Nanobody variants against a Klebsiella pneumoniae YncE family protein

The site on this YncE family protein from Klebsiella pneumoniae poses a problem of mixed chemistry. Its strands present tryptophan, tyrosine, leucine and isoleucine, with charged side chains close by, so a binder has to cover a greasy surface while accommodating its polar neighbours. All structures and binding outcomes here are computed predictions, and none comes from an assay.

Target sequence: YHLRFSPDMKWLVTAANRLNHVDFYRWDGKDLTLAKRVSTGKTPSHLWIDSQSRTVYSTMQDSDELVAVDMATQQIKWRIKTGPMPA

Starting nanobody, 119 residues: QVQLVESGGGLVQAGGSLRLSCAASGIISSIINMGWYRQAPGKERELVAGILIDIGYTYYADSVKGRFTISRDNAKNTVYLQMNSLKPEDTAVYYCAAEDESNVEKNYWGQGTQVTVSS

Structure prediction before any mutation:
Amino acid sequence: YHLRFSPDMKWLVTAANRLNHVDFYRWDGKDLTLAKRVSTGKTPSHLWIDSQSRTVYSTMQDSDELVAVDMATQQIKWRIKTGPMPA
Amino acid sequence: QVQLVESGGGLVQAGGSLRLSCAASGIISSIINMGWYRQAPGKERELVAGILIDIGYTYYADSVKGRFTISRDNAKNTVYLQMNSLKPEDTAVYYCAAEDESNVEKNYWGQGTQVTVSS
């Protein structure tokens, strides 16, 4: 799994290479609760979150894409083709 | 609307270096990426390198990895392509490109700049 907390510490976002989802867990300071599972593309690998906790980016290693997910709506904003990427 | 202005193309010997620039202007607040494509005679236009504007993530075609570097000057809305260890196979017209969040998969294009690598 690849994991990242949002900079505002409200969310833990996870990418599982073999599951083709990006998952959002709400963090309340003590517990994590699954809030959303977003179907993305093949083999989500790396994760980034912008410094204002607005957008999650993930590389789709087996579909040669980069996908952006809106933090507030937890829906895909866009995807672009990037070609082959290192894991 | 977005305007892309390229510069820096020319003739260079194999093994040499060249730096391309692309300045973006107009309504650029929703541009998500900028990058470079190239097209050699008789070939399809292909991705060379790109950079996500928000987080600075860079990506490259396999044929240029380790030789080319894309970078951005945030203050000037300008991206650069540093091309090192140039080969005759890099000869092409190089196009700056950008995608807008509202119209993904439809690039804005620069006019193109010729790069010719002599053996």

Numbering runs sequentially along each chain, with no antibody scheme. In the starting model, binder CDR2 residues L52, I55 and Y57 cover a patch formed by target W48, Y57, T59, L66 and W78. Binder D54 hydrogen-bonds to target Y57, and binder L47 and Y59 rest on target T82. From CDR1, I32 meets target W78 and N33 meets target I80. From CDR3, E101 and V104 lie against target W78, and E101 forms a salt bridge with target K77. Each variant is made by swaps in the reference, meaning the best binder so far, and is compared with it.

1. Flagging Y57W+E99D: probably looser than the reference. Binder Y57 lies against target W48, T59 and L66 in the reference, while binder E99 only grazes target I80. The variant cannot be placed reliably on the target. An indole may be too large for the tyrosine's space, but the shorter acid at 99 could also be responsible. Neither swap is kept.

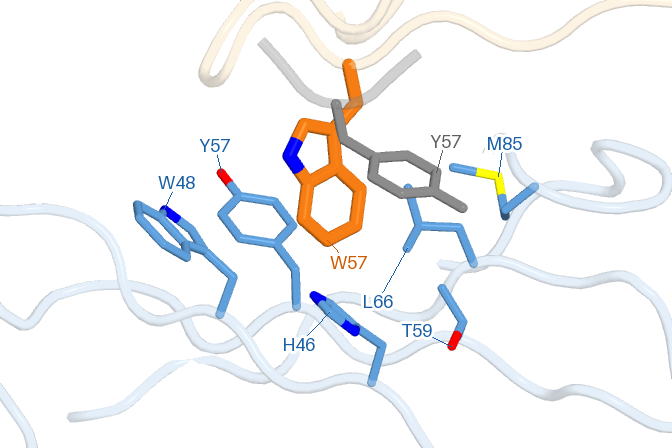
Y57W near target W48, Y57, T59 and L66, with the old side chain in gray, the new one in orange and target residues in blue. Only one of the repeated predictions is pictured each time, with dashes for its possible hydrogen bonds; the description keeps to bonds found in a majority of the models.

2. It is through L52I that the binder is modified, and its predicted affinity holds steady. Leucine touches target Y57, L66 and W78; isoleucine keeps L66 and exchanges the aromatics for I80. Binder L47 also leaves target T82. The differently branched chain seems to trade one hydrophobic fit for a comparable one, and the reference stays.

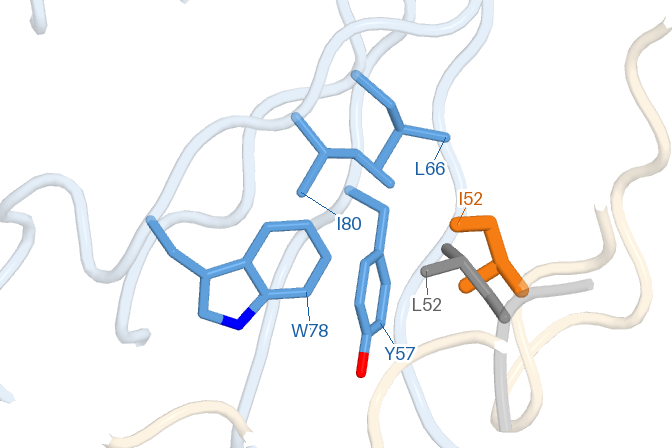
L52I among target Y57, L66, W78 and I80.

3. For the E99Q variant, computed affinity rises relative to the reference. Glutamate hardly reaches target I80, whereas glutamine settles against it. A neutral amide of similar size is probably cheaper to strip of water beside a hydrocarbon than a carboxylate is. E99Q is carried forward.

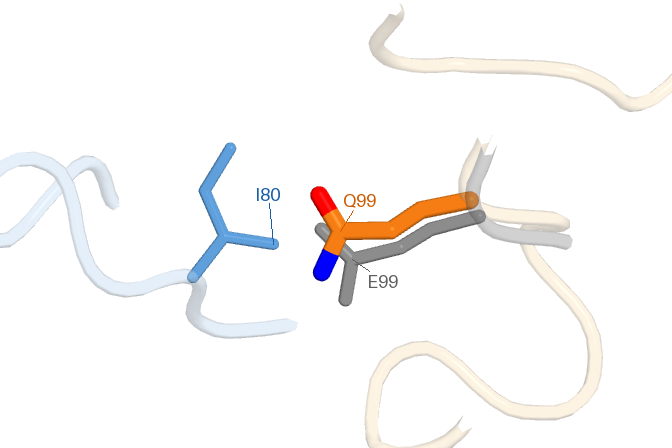
E99Q beside target I80.

4. The Y57I+Y59S+V104W variant should bind less avidly than the reference. Binder I57 retains target W48 but loses T59 and L66, and binder position 59 moves from target T82 to M85. Binder W104 keeps target W78 while trading I80 for R79. The whole nanobody shifts, bringing its I55 onto target D50 and its L47 off target G83. Lost aromatic coverage is a plausible cause, though no swap is isolated. All are dropped.

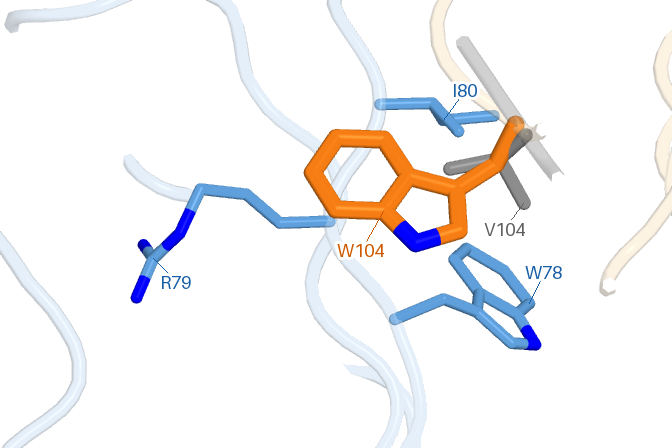
V104W with target W78, R79 and I80.

5. D54S+E101V leaves the binder's modelled hold far looser than the reference's. Binder D54 sits near the like charge of target D50 but hydrogen-bonds to target Y57, and binder E101 pairs with target K77. Without these acids, no dependable binding geometry emerges. Any relief of repulsion is apparently outweighed, perhaps by loss of the salt bridge. The reference stands.

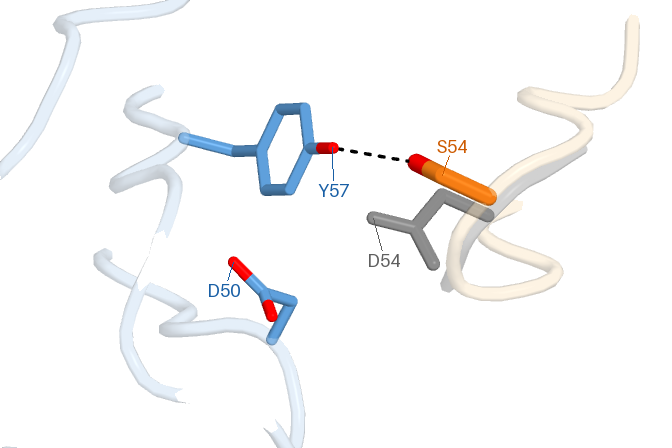
D54S near target D50 and Y57.

6. For the N33D+L52F+S102A variant, we'd expect binding to be much weaker than the reference's. Beforehand, binder N33 touches target I80, binder L52 fits among target Y57, L66 and W78, and binder S102 has no lasting contact. The variant's placement is uncertain. Charge beside target I80 or crowding by the phenyl ring could each do harm, and nothing is retained.

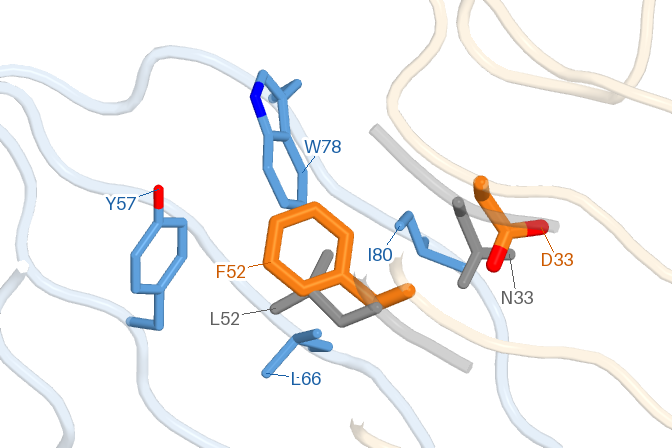
L52F and N33D with target Y57, L66, W78 and I80.

7. Flagging I32V: probably indistinguishable from the reference. Both side chains rest on target W78, which suggests that the extra carbon of isoleucine adds little against the ring. The reference keeps I32.

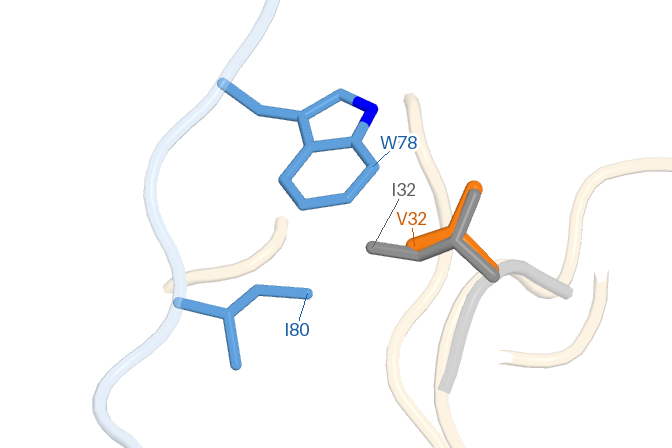
I32V beside target W78 and I80.

8. The binder is modified through L52N+Y57P+E101H, and its predicted affinity falls sharply. The swaps remove the leucine and tyrosine that cover target L66 and its aromatic neighbours, along with the acid paired with target K77. Proline also constrains the CDR2 backbone. With no trustworthy model of the complex, these possible costs cannot be separated, and the variant is set aside.

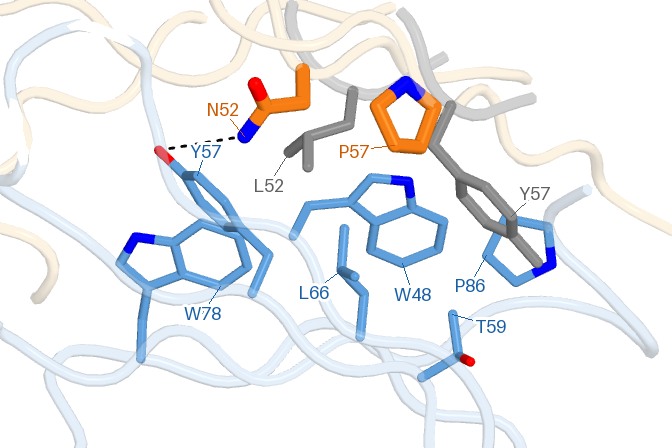
Y57P and L52N with target W48, Y57, T59, L66 and W78.

9. For the D100S+N107P variant, predicted affinity rises over the reference. Neither CDR3 position touches the target consistently, before or after, so contacts do not explain the gain. Proline might stiffen the loop, or losing a charge might help, but both ideas are conjecture. The pair joins E99Q in the reference.

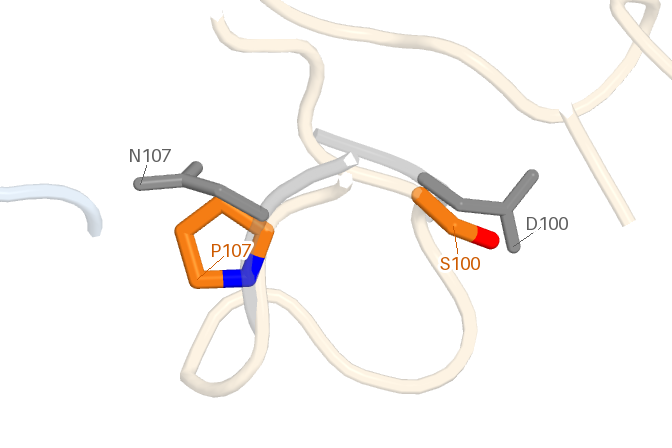
N107P and D100S, with no target residue near enough to be drawn.

10. The I55L+Y57F+Y59V variant should bind far less avidly than the reference. There, binder I55 meets target W48 and Y57, binder Y57 meets target W48, T59 and L66, and binder Y59 meets target T82. The replacements are all hydrophobic, yet the variant finds no convincing position. Exact shape or the tyrosine hydroxyls may matter more than greasiness alone. The swaps are discarded.

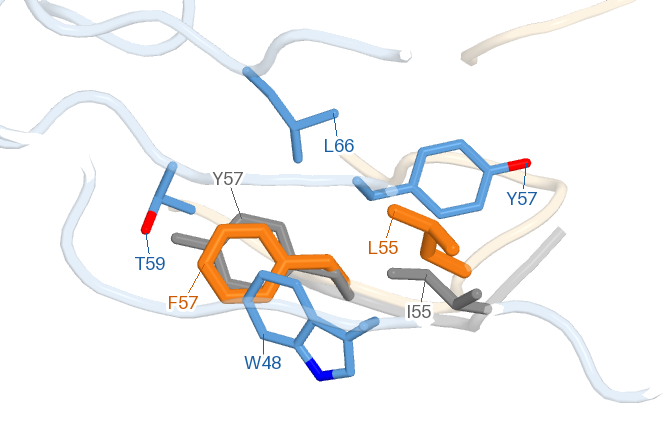
I55L and Y57F, laid onto the earlier design's pose, with target W48, Y57, T59 and L66.

11. D54P leaves the binder's predicted hold as it was. Proline still touches target Y57 but cannot make the aspartate's hydrogen bond. Elsewhere, binder I32 reaches target I80, binder Y59 reaches target L66, and binder E101 gains a hydrogen bond to target W78. These additions may offset the loss. The reference keeps D54.

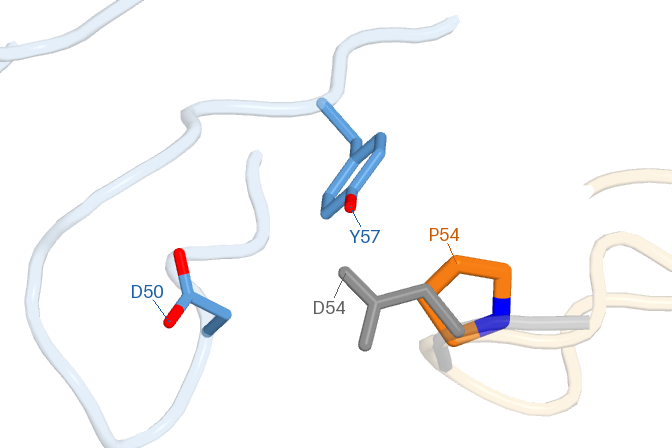
D54P next to target D50 and Y57.

12. For the D54W variant, we'd expect far weaker binding than the reference's. The aspartate that hydrogen-bonds to target Y57 is gone, and the complex is no longer modelled with confidence. Since proline gives up that bond at no net cost, the bulk of tryptophan is the likelier problem. The swap is dropped.

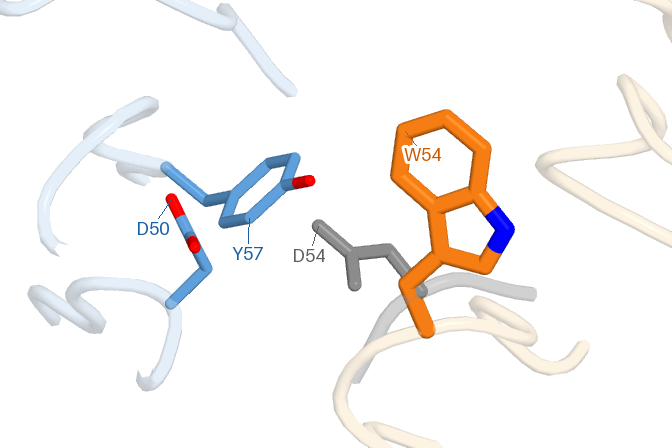
D54W next to target D50 and Y57.

13. Flagging I32V+I55V: probably no different in binding from the reference. Binder V32 stays on target W78, and binder V55 stays on target W48 and Y57. Smaller β-branched side chains appear sufficient to preserve this packing. The reference is unchanged.

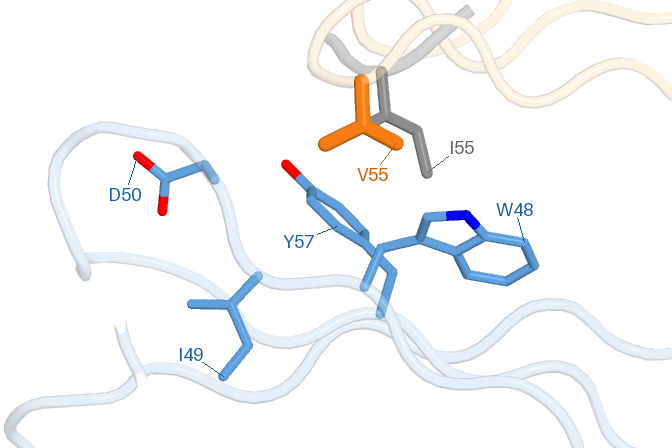
I55V with target W48, I49, D50 and Y57.

14. It is through I55Y+Y57V that the binder changes, and its computed affinity drops steeply. In the reference, both positions press on target W48, with the aromatic ring at 57 also spanning target T59 and L66. The variant has no well-defined placement. A ring at 55 may crowd the site, while valine at 57 may leave it underfilled. Neither is kept.

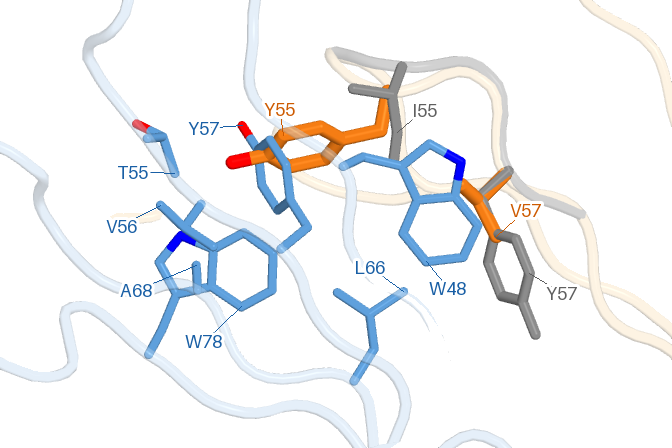
I55Y and Y57V, superimposed on the earlier design's pose, with target W48, Y57, L66 and W78.

15. For the I28T+D54P variant, modelled affinity falls relative to the reference. Binder position 28 has no stable contact in either form, and P54 again touches target Y57 without the hydrogen bond. Binder I32 and Y37 gain target I80 and M85, respectively, while binder E101 loses its packing on target W78 and binder V104 leaves target I80. D54P alone is neutral, so I28T or the combination is implicated, perhaps through loop positioning. The reference stands.

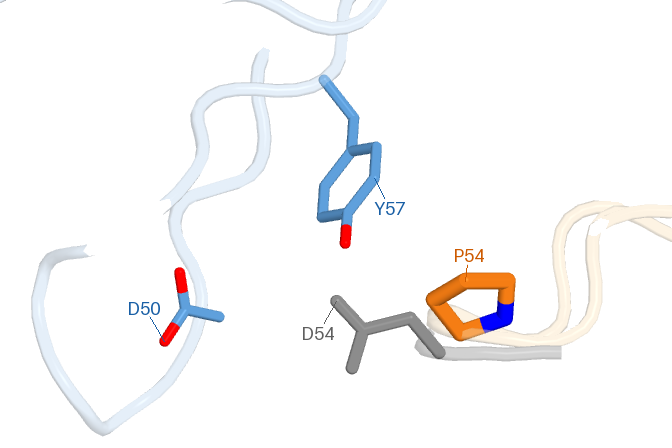
D54P with target D50 and Y57.

16. The Q99D variant should bind much less avidly than the reference. Glutamine lies against target I80, but aspartate only brushes it, and binder V104 loses target W78 and I80. Together with variant 3, this suggests that an acid suits this hydrophobic spot poorly, with shorter reach a possible further cost. Q99 stays.

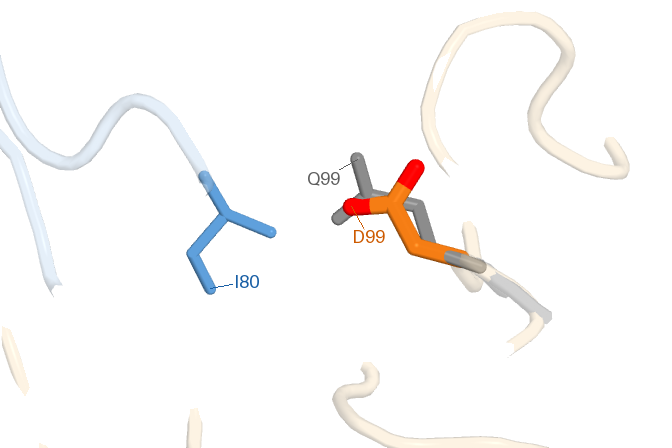
Q99D beside target I80.

17. N33D+Y59H leaves the binder's expected hold looser than the reference's. Binder positions 33 and 59 still touch target I80 and T82, respectively, but the nanobody sits differently. A carboxylate against isoleucine or a smaller, more polar ring could be the cause; the contacts do not decide between them. Both swaps are dropped.

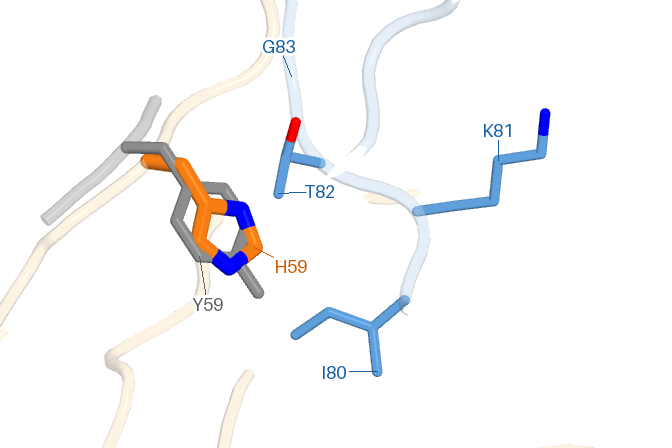
Y59H near target I80, K81, T82 and G83.

18. For the I32V+N33A+L52I variant, we'd expect binding to be stronger than the reference's. Binder V32 keeps target W78, and A33 only skims target I80, where asparagine lay against it. Binder I52 holds target L66 and exchanges target Y57 and W78 for I80. I32V and L52I are each neutral on earlier references, which points to N33A or the combination. Perhaps removing the amide lets isoleucine cover target I80 more favorably. All three swaps are carried forward.

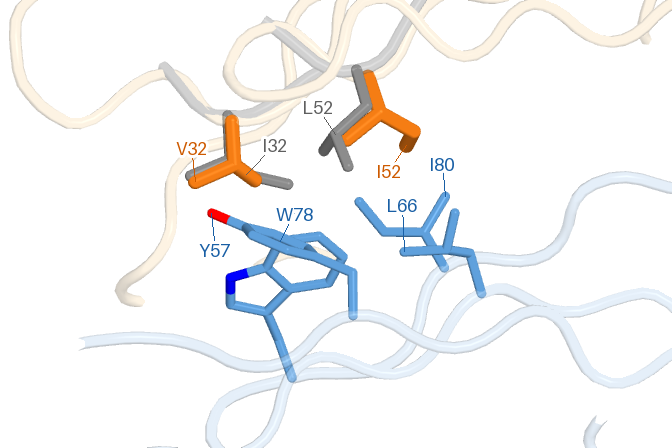
L52I and I32V among target Y57, L66, W78 and I80.

19. Flagging V32Y+Y59A: probably far looser than the reference. Binder V32 rests on target W78 and binder Y59 on target T82, and the variant yields no reliable arrangement to compare. Tyrosine may be too bulky at 32, and alanine too short at 59. The reference is retained.

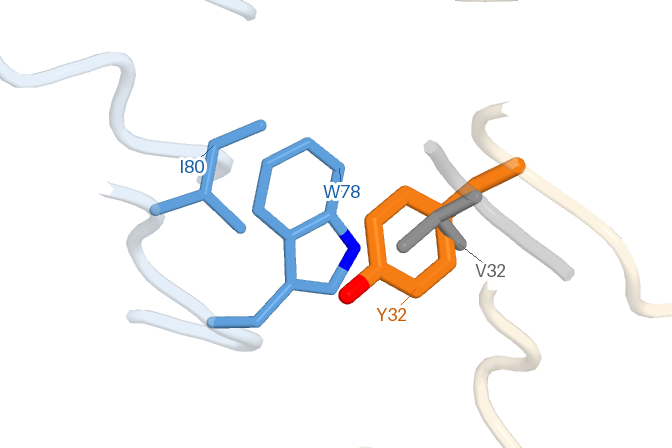
V32Y beside target W78 and I80.

The best design is variant 18, which carries I32V+N33A+L52I+E99Q+D100S+N107P. It is predicted to bind far better than the starting nanobody, with moderate confidence in the modelled interface.

Final sequence: QVQLVESGGGLVQAGGSLRLSCAASGIISSIVAMGWYRQAPGKERELVAGIIIDIGYTYYADSVKGRFTISRDNAKNTVYLQMNSLKPEDTAVYYCAAQSESNVEKPYWGQGTQVTVSS

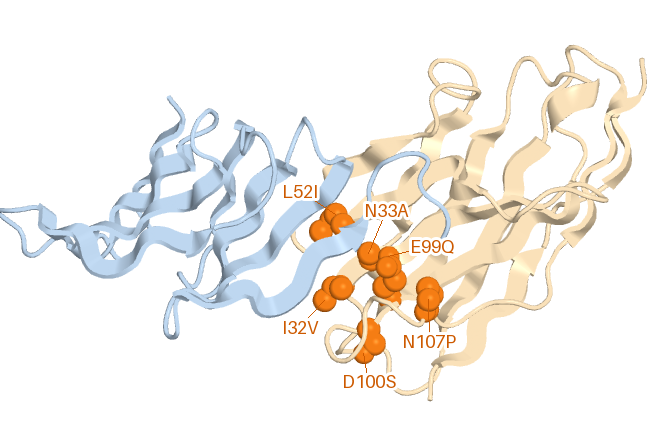
The final complex, with the target in pale blue, the binder in pale orange and side chains that differ from the start as orange spheres.

The predictions favor a binder that covers this target's hydrophobic strands with compact side chains: valine or isoleucine at 32 against target W78, isoleucine at 52 against target L66 and I80, isoleucine or valine at 55 against target W48 and Y57, and valine at 104 against target W78 and I80. The clearest single preference is neutral glutamine over an acid at binder 99, beside target I80. Binder A33, S100 and P107 belong to favorable combinations, although their separate contributions are unknown.

The predictions also favor keeping binder Y57 across target W48, T59 and L66, binder Y59 on target T82, and binder E101 paired with target K77. Every variant that replaces one of these fares worse, but always with other swaps present. Binder 54 accepts aspartate or proline against target Y57. The things to avoid are tryptophan at 54 and acids at 99 and, on the less direct evidence of combined swaps, aspartate at 33 and aromatic rings at 32, 52, 55 or 104.